The target is an ESAT-6-like protein from Clostridia.

Target sequence: MKFRINYSKVMSQADEISDQASQLASQIQKLQQMEQDCRSIWKGEAAEAFLAKLVALRSEMSQTRSQMSTLANTIRTCAKRIQREDEEAAEKAASLAASLGASLGR

Starting minibinder sequence: MIEELIKLAKEIIKSAKKTIKKIKETKKDYKELVKESAKISSEKEAKRKIKEYRKFKKFANEIIARLEVINKKLREFIETLES

A model of the two together, with the target as the first chain:
Amino acid sequence: MKFRINYSKVMSQADEISDQASQLASQIQKLQQMEQDCRSIWKGEAAEAFLAKLVALRSEMSQTRSQMSTLANTIRTCAKRIQREDEEAAEKAASLAASLGASLGR
Amino acid sequence: MIEELIKLAKEIIKSAKKTIKKIKETKKDYKELVKESAKISSEKEAKRKIKEYRKFKKFANEIIARLEVINKKLREFIETLES
Repeated sequence: MKFRINYSKVMSQADEISDQASQLASQIQKLQQMEQDCRSIWKGEAAEAFLAKLVALRSEMSQTRSQMSTLANTIRTCAKRIQREDEEAAEKAASLAASLGASLGR
Repeated sequence: MIEELIKLAKEIIKSAKKTIKKIKETKKDYKELVKESAKISSEKEAKRKIKEYRKFKKFANEIIARLEVINKKLREFIETLES
């Protein structure tokens, strides 16, 4: 028997993190559009200082989005490996039980 | 424009909080998965699974910290825009 619920829950959580990364990517695009709009309207040193901070923030958000995607992929890979290793352990236990049953019964 | 930027900043803060909660829940559930699997693993396999969890935990914590910084900067933007 396998603990299927535990693997499935972790895989679902990875999918949810991926969904949040996609939402952040959409929000980054909205910020980029607002930056472009602001550059067409605002001039001067104060405007440039504000836009530089916004660009820096957007850059941090982009890095975070990439890390979230990597996190989701990592947990998928690790959970699948653990599931396979647990299946192998279950196969070894079943083989041992079959061998013991054969020795005891016949 | 200003009002739209404030609205977007608030939406990003809300999304970041939701993401932080999900990452924390995932760390907890992954820890439990590793504990359960380690019980039926060889000593070598169990140590590897624990080491992989520790790397995941460290990386997850780094992402949480970055999201908190993003939220702090967004709150500062909102204060500036509302002043």

All structures and outcomes described here are computed predictions, and none is a laboratory measurement.

The first mutant carries p.Thr80Val, in the binder's second helix, where threonine makes no lasting contact with the target. Under this swap the predicted affinity rises, and the mutant becomes the running best. Valine makes no lasting contact either, so the interface does not explain the gain. Replacing a hydroxyl with a methyl group may help the binder's own packing.

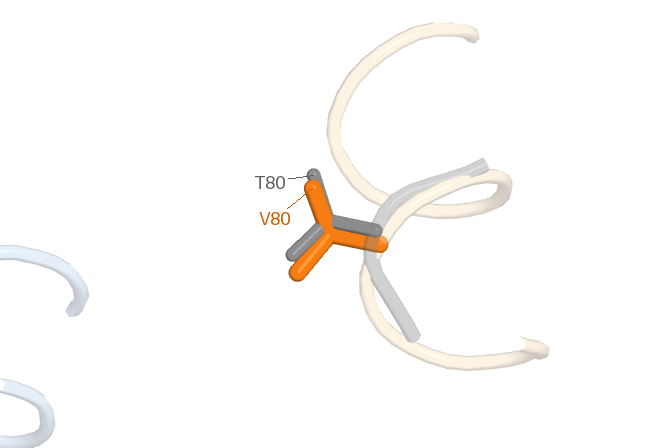
The p.Thr80Val site has no target residue near enough to draw; close-ups show the old side chain in gray, the new one in orange and target residues in blue. The close-ups each come from a single predicted structure, whose polar contacts are dashed; the description keeps to bonds found in a majority of the models.

On the same helix, p.Phe77Leu replaces a ring that rests against the target's Phe50, Lys53, Leu54 and Leu57. If this swap is made, binding is likely to be comparable, and the running best stands. Leucine reaches only Phe50, which suggests that a smaller hydrophobic side chain suffices and that the ring's other contacts are dispensable.

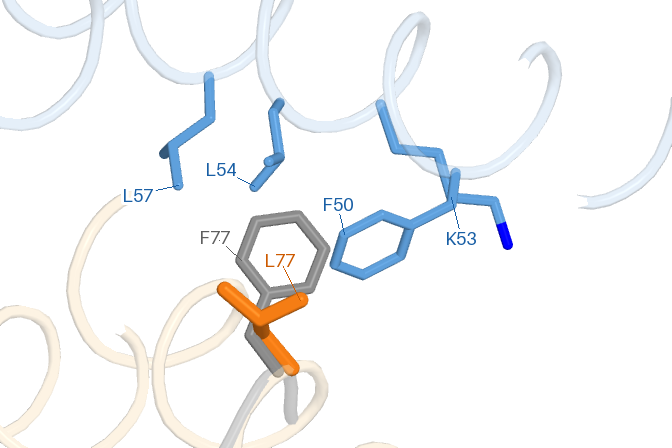
The p.Phe77Leu swap is shown with target residues Phe50, Lys53, Leu54 and Leu57.

The swap p.Ile70Phe enlarges a second-helix residue that lies against the target's Leu57, Glu60, Met61 and Thr64. With it, the binder is predicted to hold the target less firmly, so isoleucine stays. Phenylalanine keeps Leu57 and Met61 but loses Glu60 and Thr64, although the binder's Arg66 now touches the latter. The flat ring probably fits this surface less well than a compact, branched side chain.

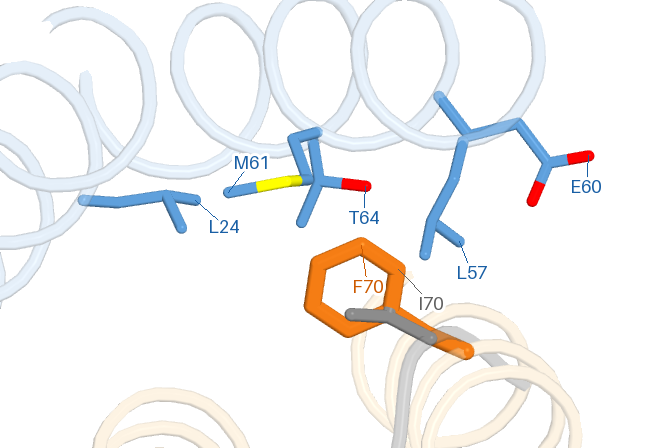
The p.Ile70Phe swap is shown among target residues Leu24, Leu57, Glu60, Met61 and Thr64.

In the binder's first helix, p.Thr19Glu replaces a residue that hydrogen-bonds to the target's Gln20 and nestles against both Gln20 and Met68. Relative to the running best, this mutant is predicted to bind far worse, and it is discarded. No reliable bound arrangement emerges, so its contacts cannot be read. A plausible cause is the cost of burying a longer, charged side chain beside the target's methionine.

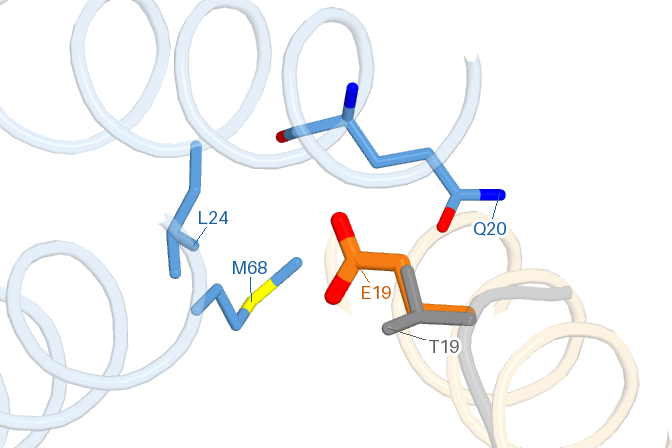
The p.Thr19Glu site is shown with target residues Gln20, Leu24 and Met68.

The next mutant, p.Ile63Leu, moves the branch point of a second-helix side chain that sits against the target's Gln67, Met68 and Leu71. Predicted binding goes down sharply, and the swap is dropped. The binder can no longer be placed on the target with confidence. Since leucine matches isoleucine in size and is similarly hydrophobic, the site appears to be selective for shape.

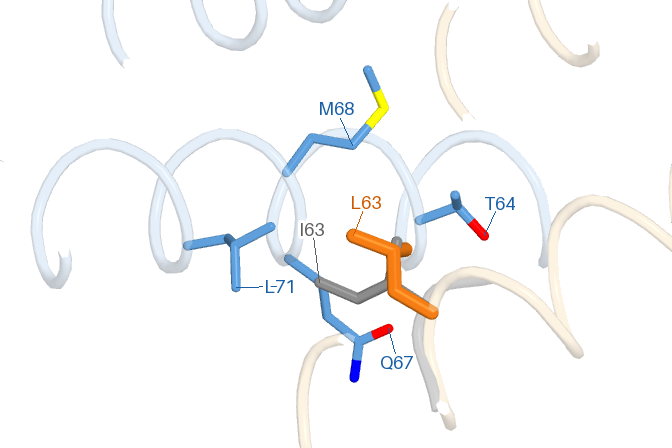
The p.Ile63Leu site is shown with target residues Thr64, Gln67, Met68 and Leu71.

With p.Leu8Ala, the first helix gives up a side chain that spans the target's Gln27, Lys30, Leu31 and Met34. The computed consequence for complex formation is a loss, and leucine is retained. Alanine touches only Met34; elsewhere, the binder's Ile12 picks up target Leu31, while its Ile23 parts from target Ile17. Reduced hydrophobic coverage may contribute, although one comparison cannot establish how much this position matters.

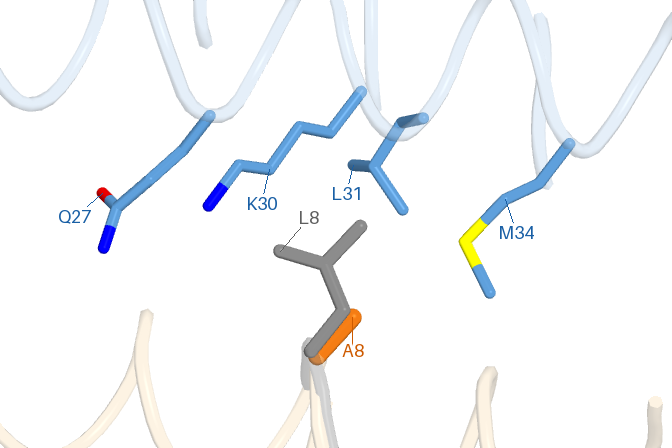
The p.Leu8Ala swap is shown with target residues Gln27, Lys30, Leu31 and Met34.

The swap p.Thr19Ile returns to the threonine that touches the target's Met68 and hydrogen-bonds to its Gln20. Under this change the predicted affinity barely moves, and the running best is kept. Isoleucine lies against both residues without the hydrogen bond, and the binder's Ile23 loses target Ile17. Taken with the glutamate mutant, this suggests that an uncharged, beta-branched side chain matters more here than the hydroxyl does.

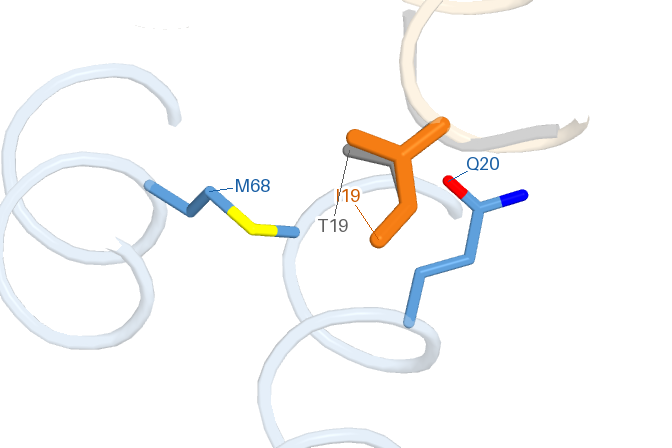
The p.Thr19Ile swap is shown beside target residues Gln20 and Met68.

The swap p.Glu45Lys reverses a charge early in the second helix, where glutamate has no persistent partner on the target. If it is made, binding is likely to be better, and this mutant becomes the running best. Lysine rests against the target's Glu85, though without a salt bridge. A positive charge may suit this acidic stretch of the target, but the contact is peripheral and the explanation tentative.

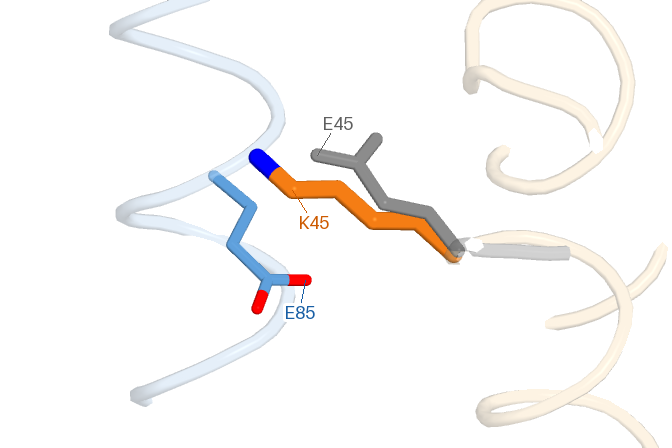
The p.Glu45Lys swap is shown near target residue Glu85.

In p.Ile63Phe, an aromatic ring replaces the isoleucine that meets the target's Gln67, Met68 and Leu71. The binder is predicted to hold the target much less firmly, and the swap is set aside. As with leucine, no trustworthy complex is obtained. Both replacements are hydrophobic and both lack isoleucine's branch next to the backbone, which strengthens the inference that this site needs a particular shape.

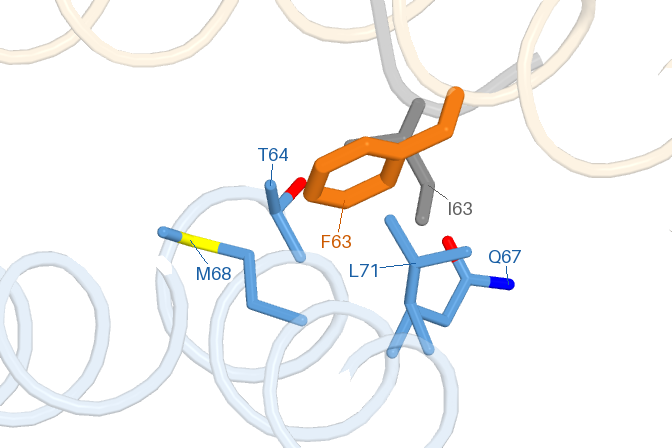
The p.Ile63Phe site is shown with target residues Thr64, Gln67, Met68 and Leu71.

The mutant p.Ile12Met puts an unbranched side chain at a first-helix position that touches the target's Gln27 and Met61. Relative to the running best, it probably binds about the same, and it is not adopted. Methionine keeps both partners, and the binder's Leu74 gains a contact with target Met61. This site seems able to accommodate hydrophobic side chains of different shapes.

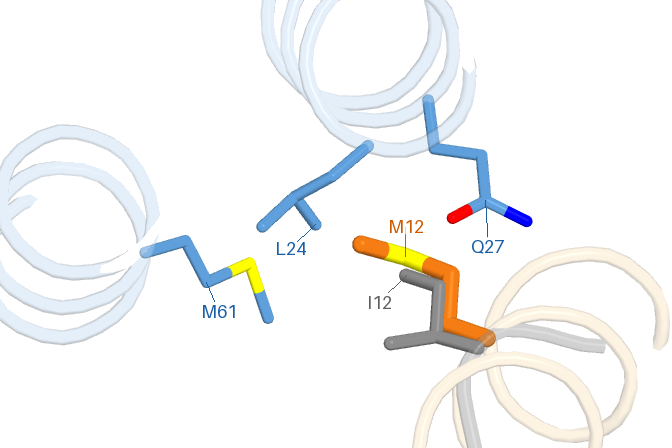
The p.Ile12Met swap is shown with target residues Leu24, Gln27 and Met61.

The swap p.Phe59Met removes a second-helix ring that lies across the target's Gln67, Thr70 and Leu71. Predicted binding goes up, and the mutant takes over as the running best. Methionine keeps Leu71 and exchanges the other partners for Thr74, while the binder's Glu52 comes to rest on target Cys78. A flexible side chain may let the helices settle together more comfortably than the rigid ring allows.

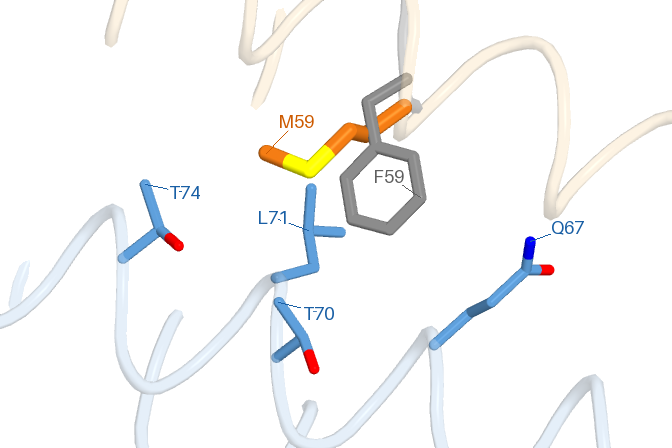
The p.Phe59Met swap is shown with target residues Gln67, Thr70, Leu71 and Thr74.

One helical turn away, p.Phe56Ile replaces a ring in contact with the target's Leu71 and Ile75. The computed effect on complex formation is a gain, making this mutant the running best. Isoleucine keeps Ile75 and trades Leu71 for Thr74. The binder's Tyr30 gains target Val10, while its Asp29 and Ala60 stop packing against target Lys9 and Leu71, respectively. These scattered changes suggest that the smaller side chain permits a slightly different seating of the binder.

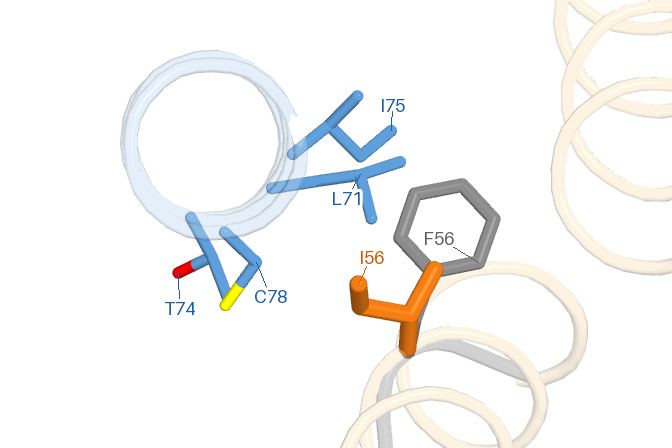
The p.Phe56Ile swap is shown with target residues Leu71, Thr74, Ile75 and Cys78.

The swap p.Leu8Tyr enlarges the residue that covers the target's Gln27, Lys30, Leu31 and Met34. Under it, the predicted affinity is essentially unchanged, and leucine stays. Tyrosine keeps the same partners. The binder's Ile12 gains target Leu31, but its Leu5 loses target Met34 and its Ser15 loses a hydrogen bond to target Gln27. There is apparently room for a ring, with no net benefit.

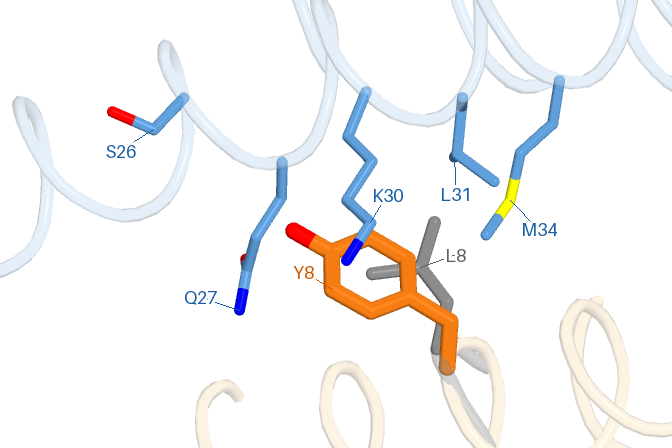
The p.Leu8Tyr swap is shown with target residues Ser26, Gln27, Lys30, Leu31 and Met34.

In p.Lys18Arg, one basic residue replaces another at a first-helix position that only grazes the target's Gln20. Binding is likely to be comparable, so the running best is unchanged. Arginine brushes both Gln20 and Gln23 without engaging either closely, which probably leaves little to distinguish the two side chains.

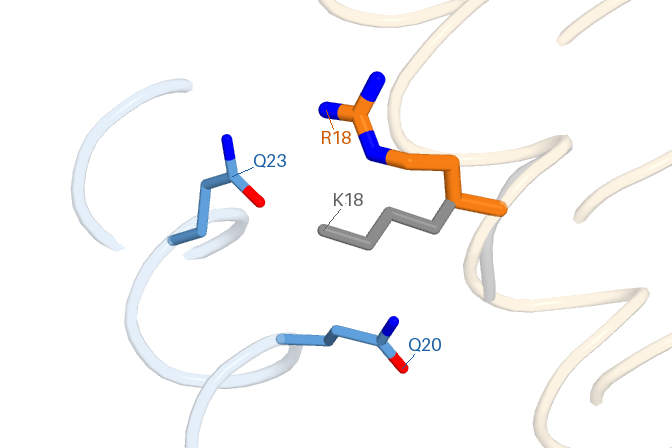
The p.Lys18Arg swap is shown near target residues Gln20 and Gln23.

Near the binder's C terminus, p.Leu81Ile alters a residue that leans on the target's Phe50. The mutant is predicted to hold the target about as firmly, and it is not carried forward. Isoleucine preserves the contact. Exchanging these isomers, so costly in the predictions for binder position 63, seems harmless at the end of the helix, where the fit is presumably looser.

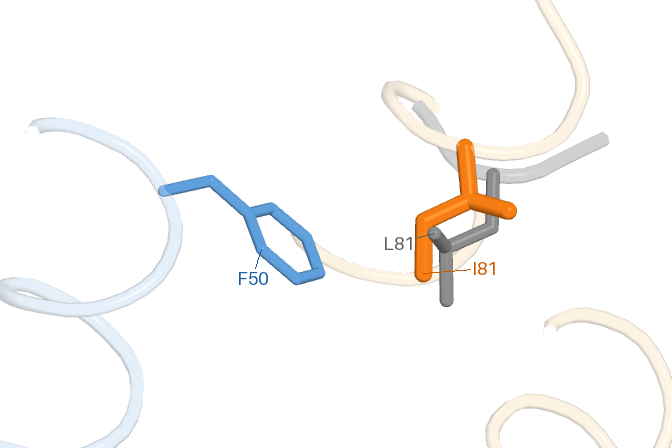
The p.Leu81Ile swap is shown beside target residue Phe50.

The swap p.Leu8Ala is now made in a binder that also carries Lys45, Ile56 and Met59, again removing the leucine that meets the target's Gln27, Lys30, Leu31 and Met34. Relative to this running best, it probably binds about the same, and leucine remains. Alanine again touches only Met34, and the binder's Ile12 again picks up target Leu31, but this time its Ile23 loses no contact. The intervening swaps may make leucine less necessary, or its contribution may always be marginal.

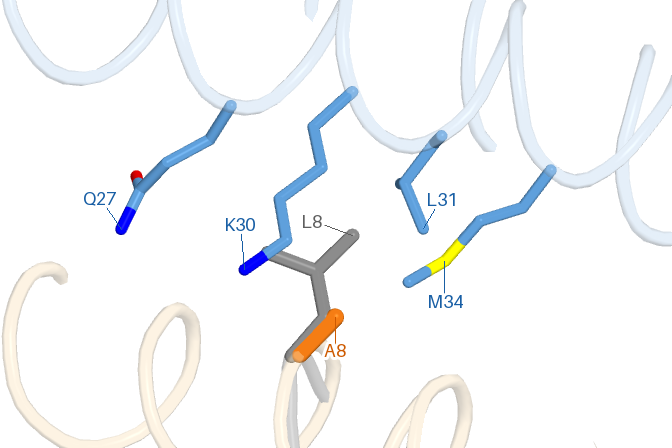
The p.Leu8Ala swap is shown in the updated binder with target residues Gln27, Lys30, Leu31 and Met34.

The reversion p.Lys45Glu removes the lysine that rests on the target's Glu85. Predicted binding stays about level, and the running best keeps its lysine. Glutamate once more has no lasting target contact. The earlier advantage of lysine therefore does not reappear alongside binder residues Ile56 and Met59, suggesting that any charge preference here is weak or depends on the rest of the design.

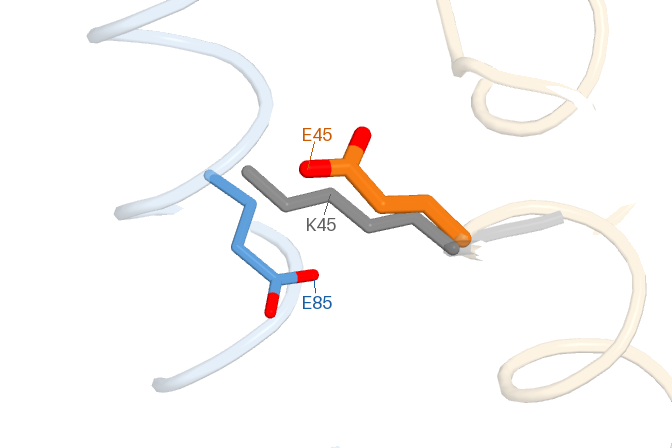
The p.Lys45Glu swap is shown near target residue Glu85.

The swap p.Lys45Arg offers the target's Glu85 a guanidinium group in place of the lysine that touches it. The computed consequence for complex formation is no appreciable difference, so lysine stays. Arginine keeps the contact and forms salt bridges with target Glu85 and Glu88. Exposed ion pairs compete with water and restrict flexible side chains, which may explain why they add so little.

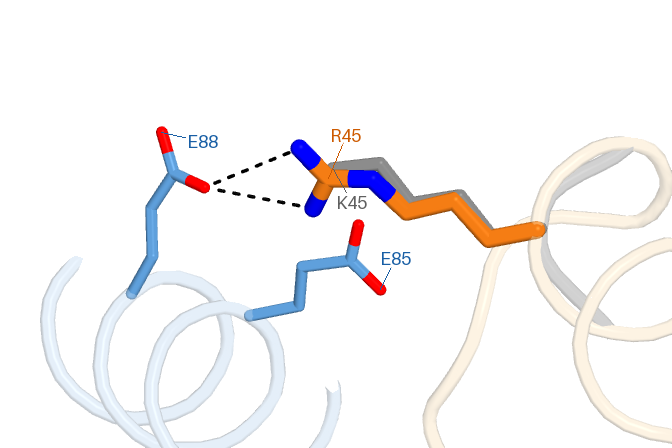
The p.Lys45Arg swap is shown with target residues Glu85 and Glu88.

The best design overall combines p.Thr80Val, p.Glu45Lys, p.Phe59Met and p.Phe56Ile. Its interface is modelled with confidence, and it is predicted to bind far better than the starting design.

Final sequence: MIEELIKLAKEIIKSAKKTIKKIKETKKDYKELVKESAKISSEKKAKRKIKEYRKIKKMANEIIARLEVINKKLREFIEVLES

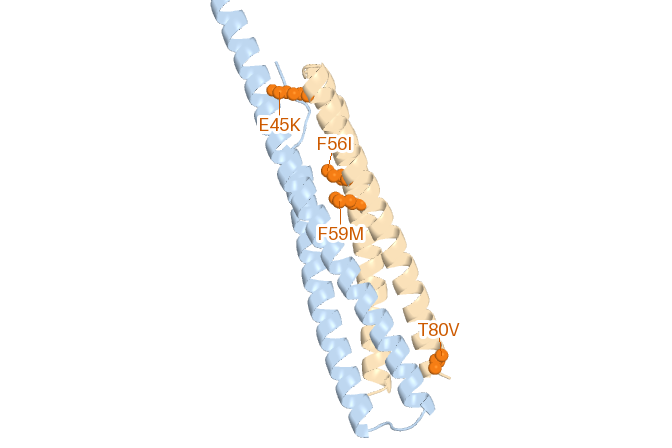
The final complex is shown with the target in pale blue, the binder in pale orange and the side chains that differ from the start as orange spheres.

The predictions favor a binder whose two helices lay closely fitted, uncharged side chains along the target's hydrophobic face. The most sensitive positions tested flank target Met68. Binder position 63 favors isoleucine over either leucine or phenylalanine, and position 19 accepts threonine or isoleucine but not glutamate. Isoleucine is also preferred at binder position 70, against target Leu57 and Met61. Facing target Leu71, Thr74 and Ile75, the favored binder residues are Ile56 and Met59. Phenylalanine is thus best avoided at binder positions 56, 59, 63 and 70.

Elsewhere the predictions allow more freedom. Binder positions 12, 77 and 81 each accept the alternative hydrophobic residue tried, and position 8 takes leucine or tyrosine, with alanine tolerated in only one background. Valine is favored at binder position 80 despite lying outside the interface. The binder's Arg48 and Lys49 form modelled salt bridges with the target's acidic stretch around Glu85 and Asp86, though neither is tested by a swap. Lysine at binder position 45 helps only in the earlier background, and further salt bridges there bring no predicted gain. Overall, the predictions favor side-chain shape at the center of the interface over added bulk or extra ion pairs at its edge.